Client: My target is an ECF-subfamily RNA polymerase sigma-70 factor from Sphingobacterium, or possibly one domain of it: MKVYDTYDDDQLVKKTQQGNQMAFTALYNRHWMFLFLQINKIVQQDDEALDIVHNIFERLWKDFPKEIKSFKAYLYQMGRFASINYINSSNRKSQFLEHLYDFQEKHSSGLAERVQYGEILEILHREIENLPPKAREIFIRARINEESYKDIAADLGLSLQTIKTTVFRITKTLKKKIPYIKLFFLN

The starting design is a 69-residue minibinder: MTKKEKELIKELERDIKEFKKIIKEYIEAFKETPLPGITDKEFINNLKNEFELFLDKLGIKILVFKKKN

Here is the predicted structure of the unmutated complex.
Amino acid sequence: MKVYDTYDDDQLVKKTQQGNQMAFTALYNRHWMFLFLQINKIVQQDDEALDIVHNIFERLWKDFPKEIKSFKAYLYQMGRFASINYINSSNRKSQFLEHLYDFQEKHSSGLAERVQYGEILEILHREIENLPPKAREIFIRARINEESYKDIAADLGLSLQTIKTTVFRITKTLKKKIPYIKLFFLN
Amino acid sequence: MTKKEKELIKELERDIKEFKKIIKEYIEAFKETPLPGITDKEFINNLKNEFELFLDKLGIKILVFKKKN
Repeated sequence: MKVYDTYDDDQLVKKTQQGNQMAFTALYNRHWMFLFLQINKIVQQDDEALDIVHNIFERLWKDFPKEIKSFKAYLYQMGRFASINYINSSNRKSQFLEHLYDFQEKHSSGLAERVQYGEILEILHREIENLPPKAREIFIRARINEESYKDIAADLGLSLQTIKTTVFRITKTLKKKIPYIKLFFLN
Repeated sequence: MTKKEKELIKELERDIKEFKKIIKEYIEAFKETPLPGITDKEFINNLKNEFELFLDKLGIKILVFKKKN
């Protein structure tokens, strides 16, 4: 389960190129949230961004590149390519542009106001990184990786109630700071 | 120009500068490590679509500004 936590990306990439599924799973778990956030900056639709993330990792497993200098940078390239193709496929471009027009017409209370979607995602990422290490581990495992609370409690030597309470408090705090956080995967 | 017009121009200038940086980095990355199963023709078409989308986004900002002012 955590066999590859100490391996860097270059080591995981080499193992994956040799067909090691656990190394590939470690790359997925480490990087999927970064990729999701970059894609969602472009497509601005949570469910579609998640679908694109999964499709990218499926494609990588089927045809993993022989040479990569930076796995994270490579994911960013794939995310950008896939996002633009998604928007410009069939009827989606018109719907996306109509959404942008409606959003800007309703929310343009200042032309100097920055695109808030990207800032919200950056705030979410920063707030998660700023959690105390134990609380951050519990939150990531429970809400990002969707591990059962029971397994997390057993692994960490904590009560099930402690896991539930910790996740609830962090989620409540994040929702206060970022009103739209449920749109980004914390339903 | 009005204060609102000056703010629009500043925002558009920032958007253009950011877009140029993003595209330059995107092209350089593809030349260094091409995406799996993606031909040069497919990448160039993707770039064309990205430029068109960017111009459409700028157009939307200008259109909304004109309707409100």

Where does it sit?

Consultant: Its two helices and their connecting loop lie along a mostly helical site. The first helix and loop meet the target from Lys69 to Phe81, and the second helix runs from Arg80 past Glu105. All structures and binding effects here are computed, not measured.

Client: Can you tell me whether giving the binder isoleucine in place of Pro36 and glutamate in place of Leu63 damages the interface?

Consultant: No, predicted binding benefits, and this becomes the running best. Pro36 rests against target Tyr74, whereas Ile36 reaches target Asp63, Phe64 and Pro65 and makes a backbone hydrogen bond to Tyr74, perhaps using the amide hydrogen that proline lacks. Glu63 settles against target Tyr101, which Leu63 only grazes. Either edit could be responsible.

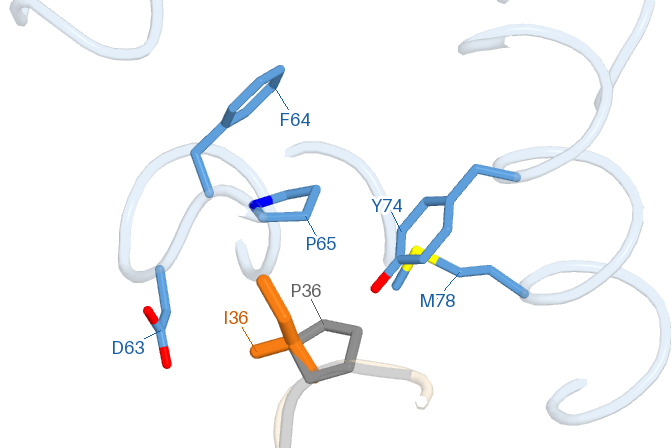
Isoleucine (orange) in place of Pro36 (gray), with target Asp63, Phe64, Pro65 and Tyr74 in blue. These views use one predicted model apiece and draw its polar contacts as dashes; the discussion ignores those that don't recur across predictions.

Client: In which direction do arginine in place of Asn46 and asparagine in place of Leu53 push binding?

Consultant: Sharply downward, in the prediction, with no reliable bound arrangement. Asn46 hydrogen-bonds to target Asn85 and the Phe81 backbone, while Leu53 lies against target Ile87 and Phe96. Arginine may be too bulky for the first spot, or asparagine too polar for the second.

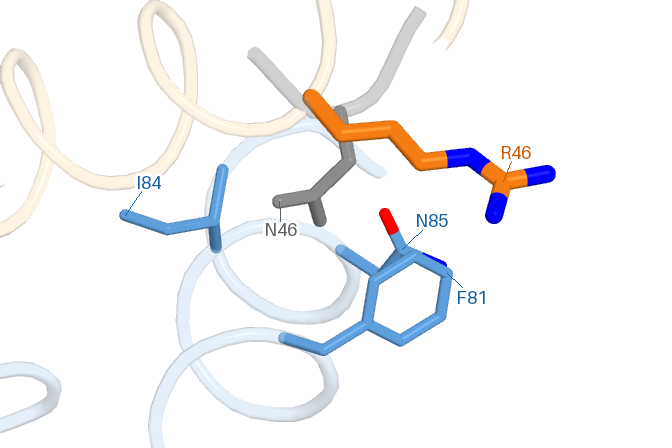
Arginine in place of Asn46, overlaid on the earlier pose beside target Phe81, Ile84 and Asn85.

Client: Do aspartate in place of Glu32 and alanine in place of Val64 leave binding intact?

Consultant: Yes, predicted binding is essentially untouched, and the running best stays. Asp32 keeps the salt bridge to target Lys69. Val64 touches target Tyr101, Gln104 and Glu105, and alanine retains only Gln104, so bulk there seems dispensable.

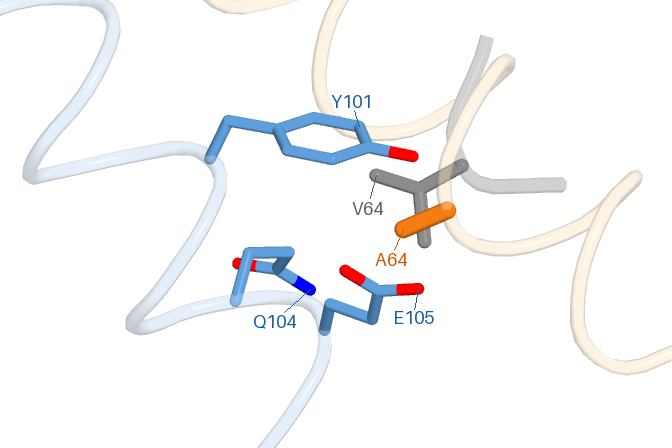
Alanine in place of Val64, with target Tyr101, Gln104 and Glu105.

Client: Would tyrosine in place of Glu32 and leucine in place of Glu63 damage the interface?

Consultant: Yes, binding is expected to suffer badly, and the binder cannot be placed with confidence. Tyrosine gives up the salt bridge to target Lys69, and leucine removes the glutamate lying against target Tyr101. The starting design docks with Leu63, which casts suspicion on the tyrosine without proving it responsible.

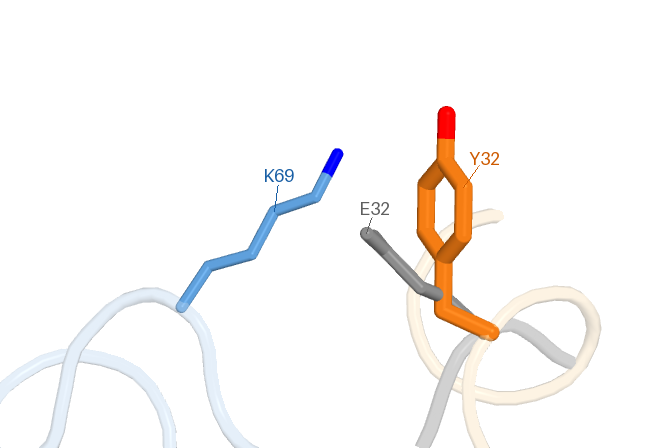
Tyrosine in place of Glu32, overlaid on the earlier pose beside target Lys69.

Client: Which way does binding move with lysine in place of Leu35 and valine in place of Lys57?

Consultant: Far downward, as modelled, and no convincing complex emerges. Leu35 nestles among target Tyr74, Gln77, Met78 and Phe81, a largely nonpolar patch where a charge is probably costly. Lys57 lies along target Leu100, and valine is both shorter and less suited to a helix.

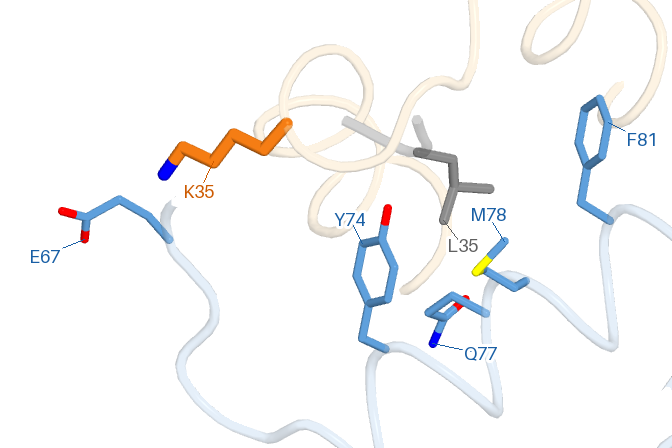
Lysine in place of Leu35, overlaid on the earlier pose beside target Tyr74, Gln77, Met78 and Phe81.

Client: Does binding stay intact with methionine in place of Asn49 and leucine in place of Lys61?

Consultant: No, predicted binding is impaired. Met49 adds target Ile84 and Lys93 to the existing Asn88 contact, and Leu61 leans on target Gln104, which lysine only brushes. Other contacts appear too, but binder Tyr26 loses its hold on target Gln77, Arg80 and Phe81, which may outweigh the gains.

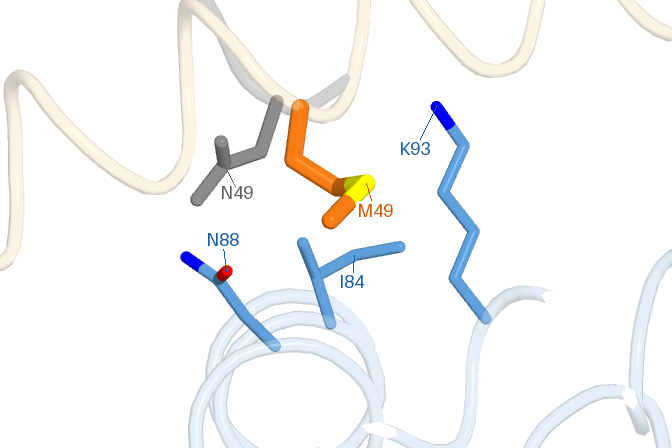
Methionine in place of Asn49, with target Ile84, Asn88 and Lys93.

Client: Is the interface harmed by glutamate in place of Ala29 and lysine in place of Glu42?

Consultant: Yes, computed binding suffers greatly, leaving no dependable pose. Ala29 sits against target Gln77, where glutamate may not fit. Glu42 hardly meets target Phe81, so any cost of reversing its charge is not evident from contacts.

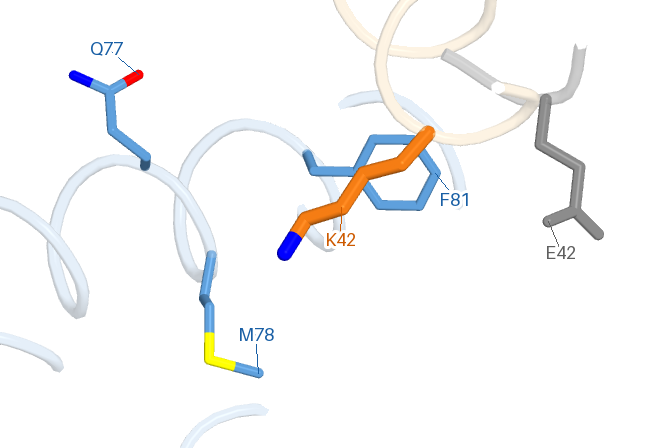
Lysine in place of Glu42, overlaid on the earlier pose beside target Gln77, Met78 and Phe81.

Client: Where do valine in place of Leu35 and glutamine in place of Asn49 push binding?

Consultant: Steeply downward, by prediction. Val35 has no lasting contact with the target patch around Phe81, perhaps because it is too short, and Gln49 trades target Asn88 for Ile84. The binder shifts, bringing its Lys61 onto target Gln104, while its Glu50 stops packing against target Arg80.

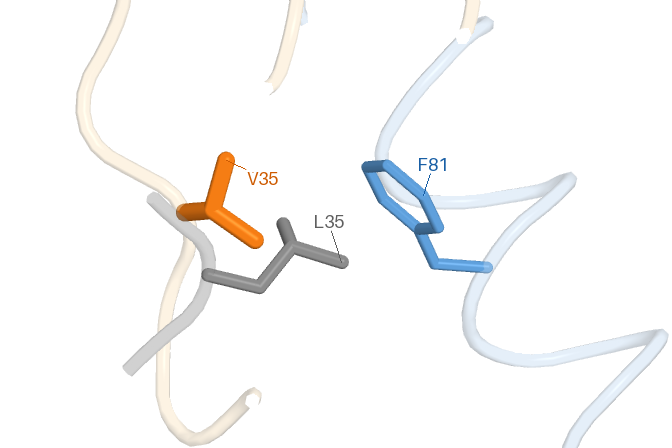
Valine in place of Leu35 near target Phe81, with the old binder overlaid on the new pose.

Client: Do isoleucine in place of Leu35 and alanine in place of Lys68 preserve binding?

Consultant: Yes, and they are predicted to improve it, so both join the running best. Ile35 keeps target Gln77, Met78 and Phe81 but lets go of Tyr74. Ala68 loses lysine's packing and hydrogen bond with target Glu105. These losses don't explain the gain, though isoleucine's shape or alanine's preference for helices might.

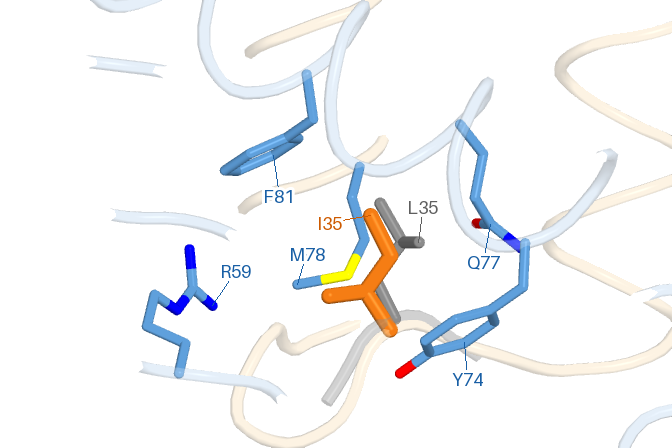
Isoleucine in place of Leu35, with target Tyr74, Gln77, Met78 and Phe81.

Client: Can you tell me whether glutamine in place of Thr33 and histidine in place of Ala68 damage the interface?

Consultant: No, predicted binding holds, though neither edit is carried forward. Gln33 keeps threonine's contacts with target Tyr74 and Gln77 and adds hydrogen bonds to the target backbone at Glu67 and Lys69. His68 regains target Glu105. Such polar contacts may merely replace those with water.

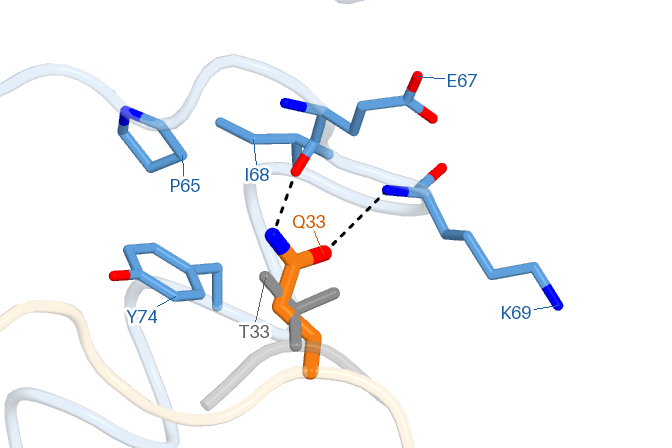
Glutamine in place of Thr33, with target Glu67, Lys69 and Tyr74.

Client: In which direction do valine in place of Ile38 and lysine in place of Glu52 push binding?

Consultant: Nowhere; modelled binding stays put, as does the running best. Valine still meets target Phe81. Lys52 loses the salt bridge to target Lys93 and scarcely reaches it, which suggests that pairing is expendable, perhaps because binder Asp56 also pairs with that lysine.

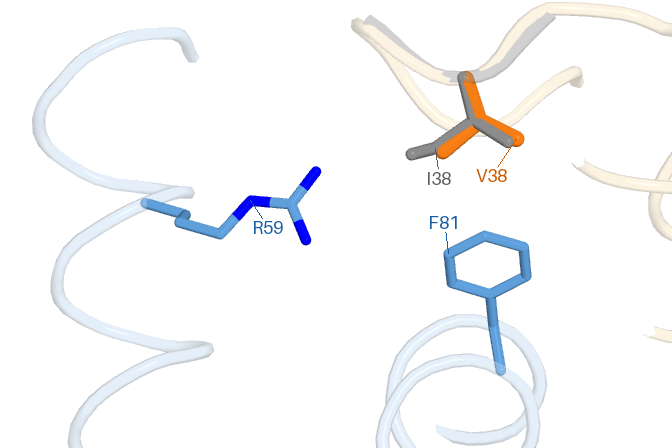
Valine in place of Ile38, with target Arg59 and Phe81.

Client: Do leucine in place of Ile22 and isoleucine in place of Lys57 leave binding intact?

Consultant: No, they impair predicted binding. Position 22 still touches target Arg80, position 57 still touches target Phe96 and Leu100, and binder Thr33 even gains a hydrogen bond to the backbone of target Glu67. The contacts leave the decline unexplained.

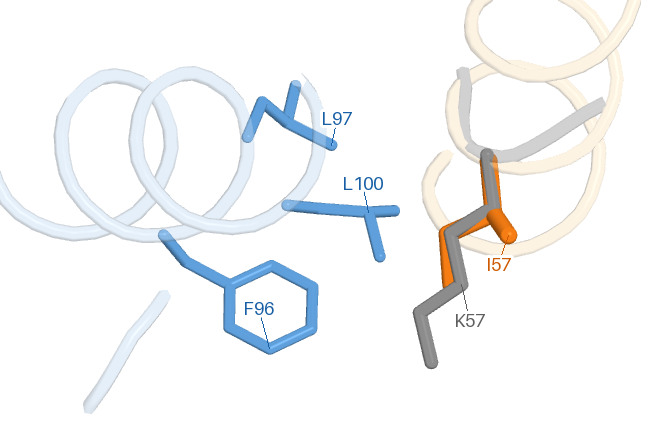
Isoleucine in place of Lys57, with target Phe96, Leu97 and Leu100.

Client: Would serine in place of Phe30 and serine in place of Glu42 hurt the interface?

Consultant: Yes, expected binding suffers severely, with no trustworthy placement. Phe30 lies against target Gln77, and its ring may also brace the binder's fold, which serine could hardly do. The charge at position 42 disappears too, so the blame cannot be assigned.

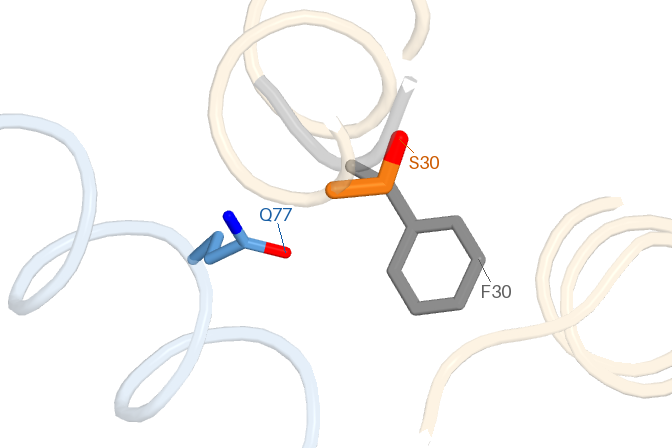
Serine in place of Phe30, overlaid on the earlier pose beside target Gln77.

Client: Which way do threonine in place of Ile38 and arginine in place of Glu50 send binding?

Consultant: Far downward, as computed, and the docking becomes uncertain. Glu50 touches target Ile84 and forms a salt bridge with target Arg80, which another arginine would probably repel. Threonine also puts a hydroxyl where Ile38 offers a nonpolar surface to target Phe81.

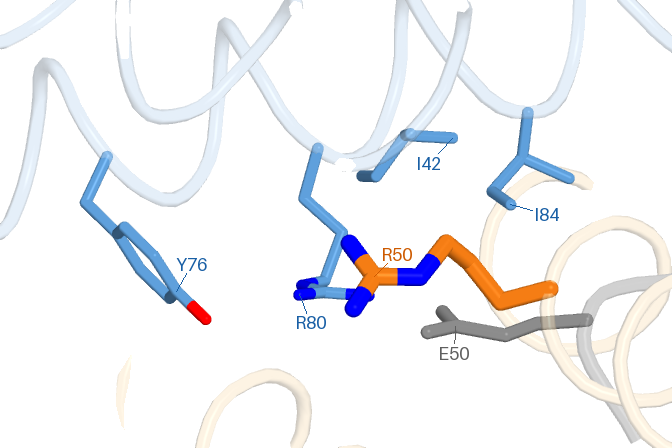
Arginine in place of Glu50, overlaid on the earlier pose beside target Tyr76, Arg80 and Ile84.

Client: Is binding preserved with arginine in place of Glu42 and glutamine in place of Glu63?

Consultant: No, it is predicted to be heavily impaired, without a credible complex. Glutamine is close in shape to the glutamate against target Tyr101, so suspicion leans toward position 42, despite its faint contact with target Phe81. Glu42 may stabilize the binder or balance its charge, but both edits add net positive charge and neither is isolated.

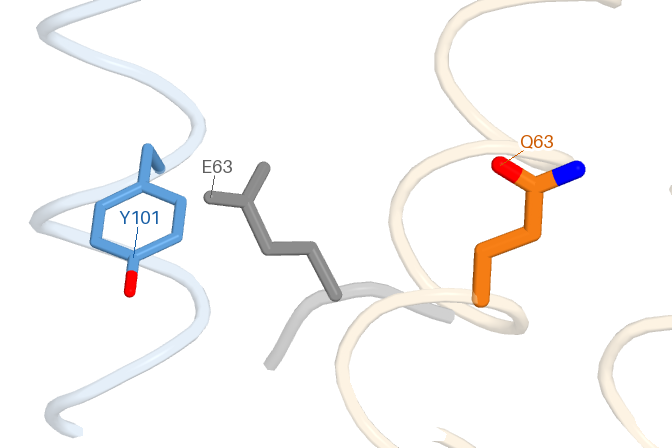
Glutamine in place of Glu63, overlaid on the earlier pose beside target Tyr101.

Client: Do serine in place of Asn46 and leucine in place of Asn49 damage the interface?

Consultant: Yes, predicted binding suffers. Ser46 still touches target Phe81 but loses target Ile84 and asparagine's hydrogen bonds, and binder Tyr26 loses its bond to the Phe81 backbone. Leu49 reaches target Ile84 as well as Asn88, apparently without compensating.

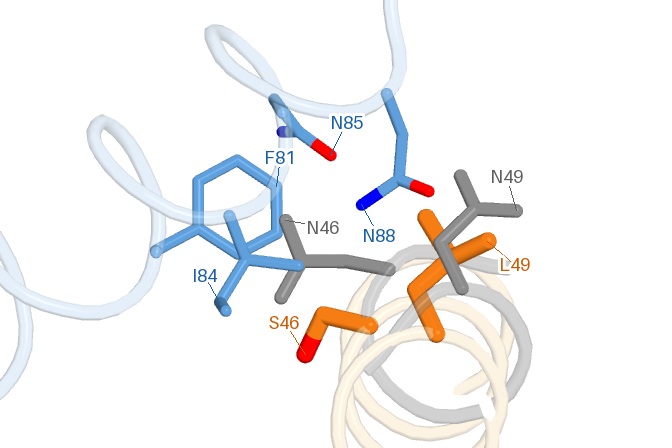
Serine in place of Asn46 and leucine in place of Asn49, with target Phe81, Ile84, Asn85 and Asn88.

Client: Which design comes out best overall?

Consultant: The one carrying Ile35, Ile36, Glu63 and Ala68. It is predicted to bind far better than the start, with a confidently modelled interface: MTKKEKELIKELERDIKEFKKIIKEYIEAFKETPIIGITDKEFINNLKNEFELFLDKLGIKIEVFKKAN

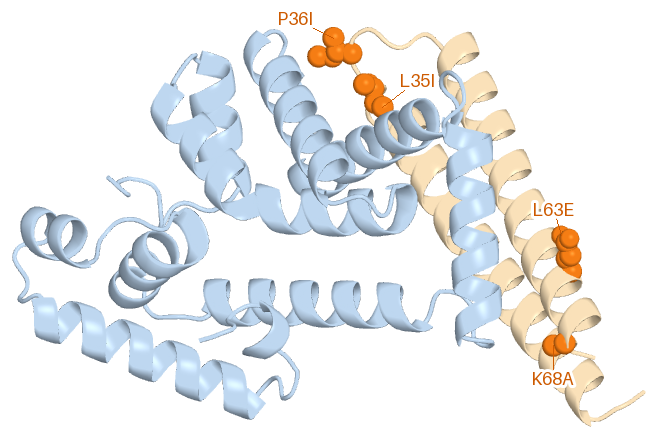
The final complex, with the target pale blue, the binder pale orange and side chains that differ from the start as orange spheres.

Client: What does this target want from a binder?

Consultant: The edits come in pairs, so each position's role is an inference. The predictions favor a nonpolar binder loop: isoleucine or leucine at 35 against target Met78 and Phe81, isoleucine at 36 near target Pro65, and isoleucine or valine at 38. They favor keeping binder Tyr26 and Asn46 hydrogen-bonded to the target's Phe81 backbone, with small Ala29 and aromatic Phe30 beside target Gln77.

They also favor acidic binder residues at 32 and 50, facing target Lys69 and Arg80. Farther along, binder Leu53, Lys57, Ile60 and Glu63 cover the target's nonpolar stretch from Ile87 to Tyr101, while binder positions 33, 52, 64 and 68 look more forgiving.

The predictions argue against lysine or valine at 35, valine or isoleucine at 57, and replacing binder Glu42 or Asn49. Extra contacts appear to be a poor trade when they cost the hydrogen bonds around target Phe81.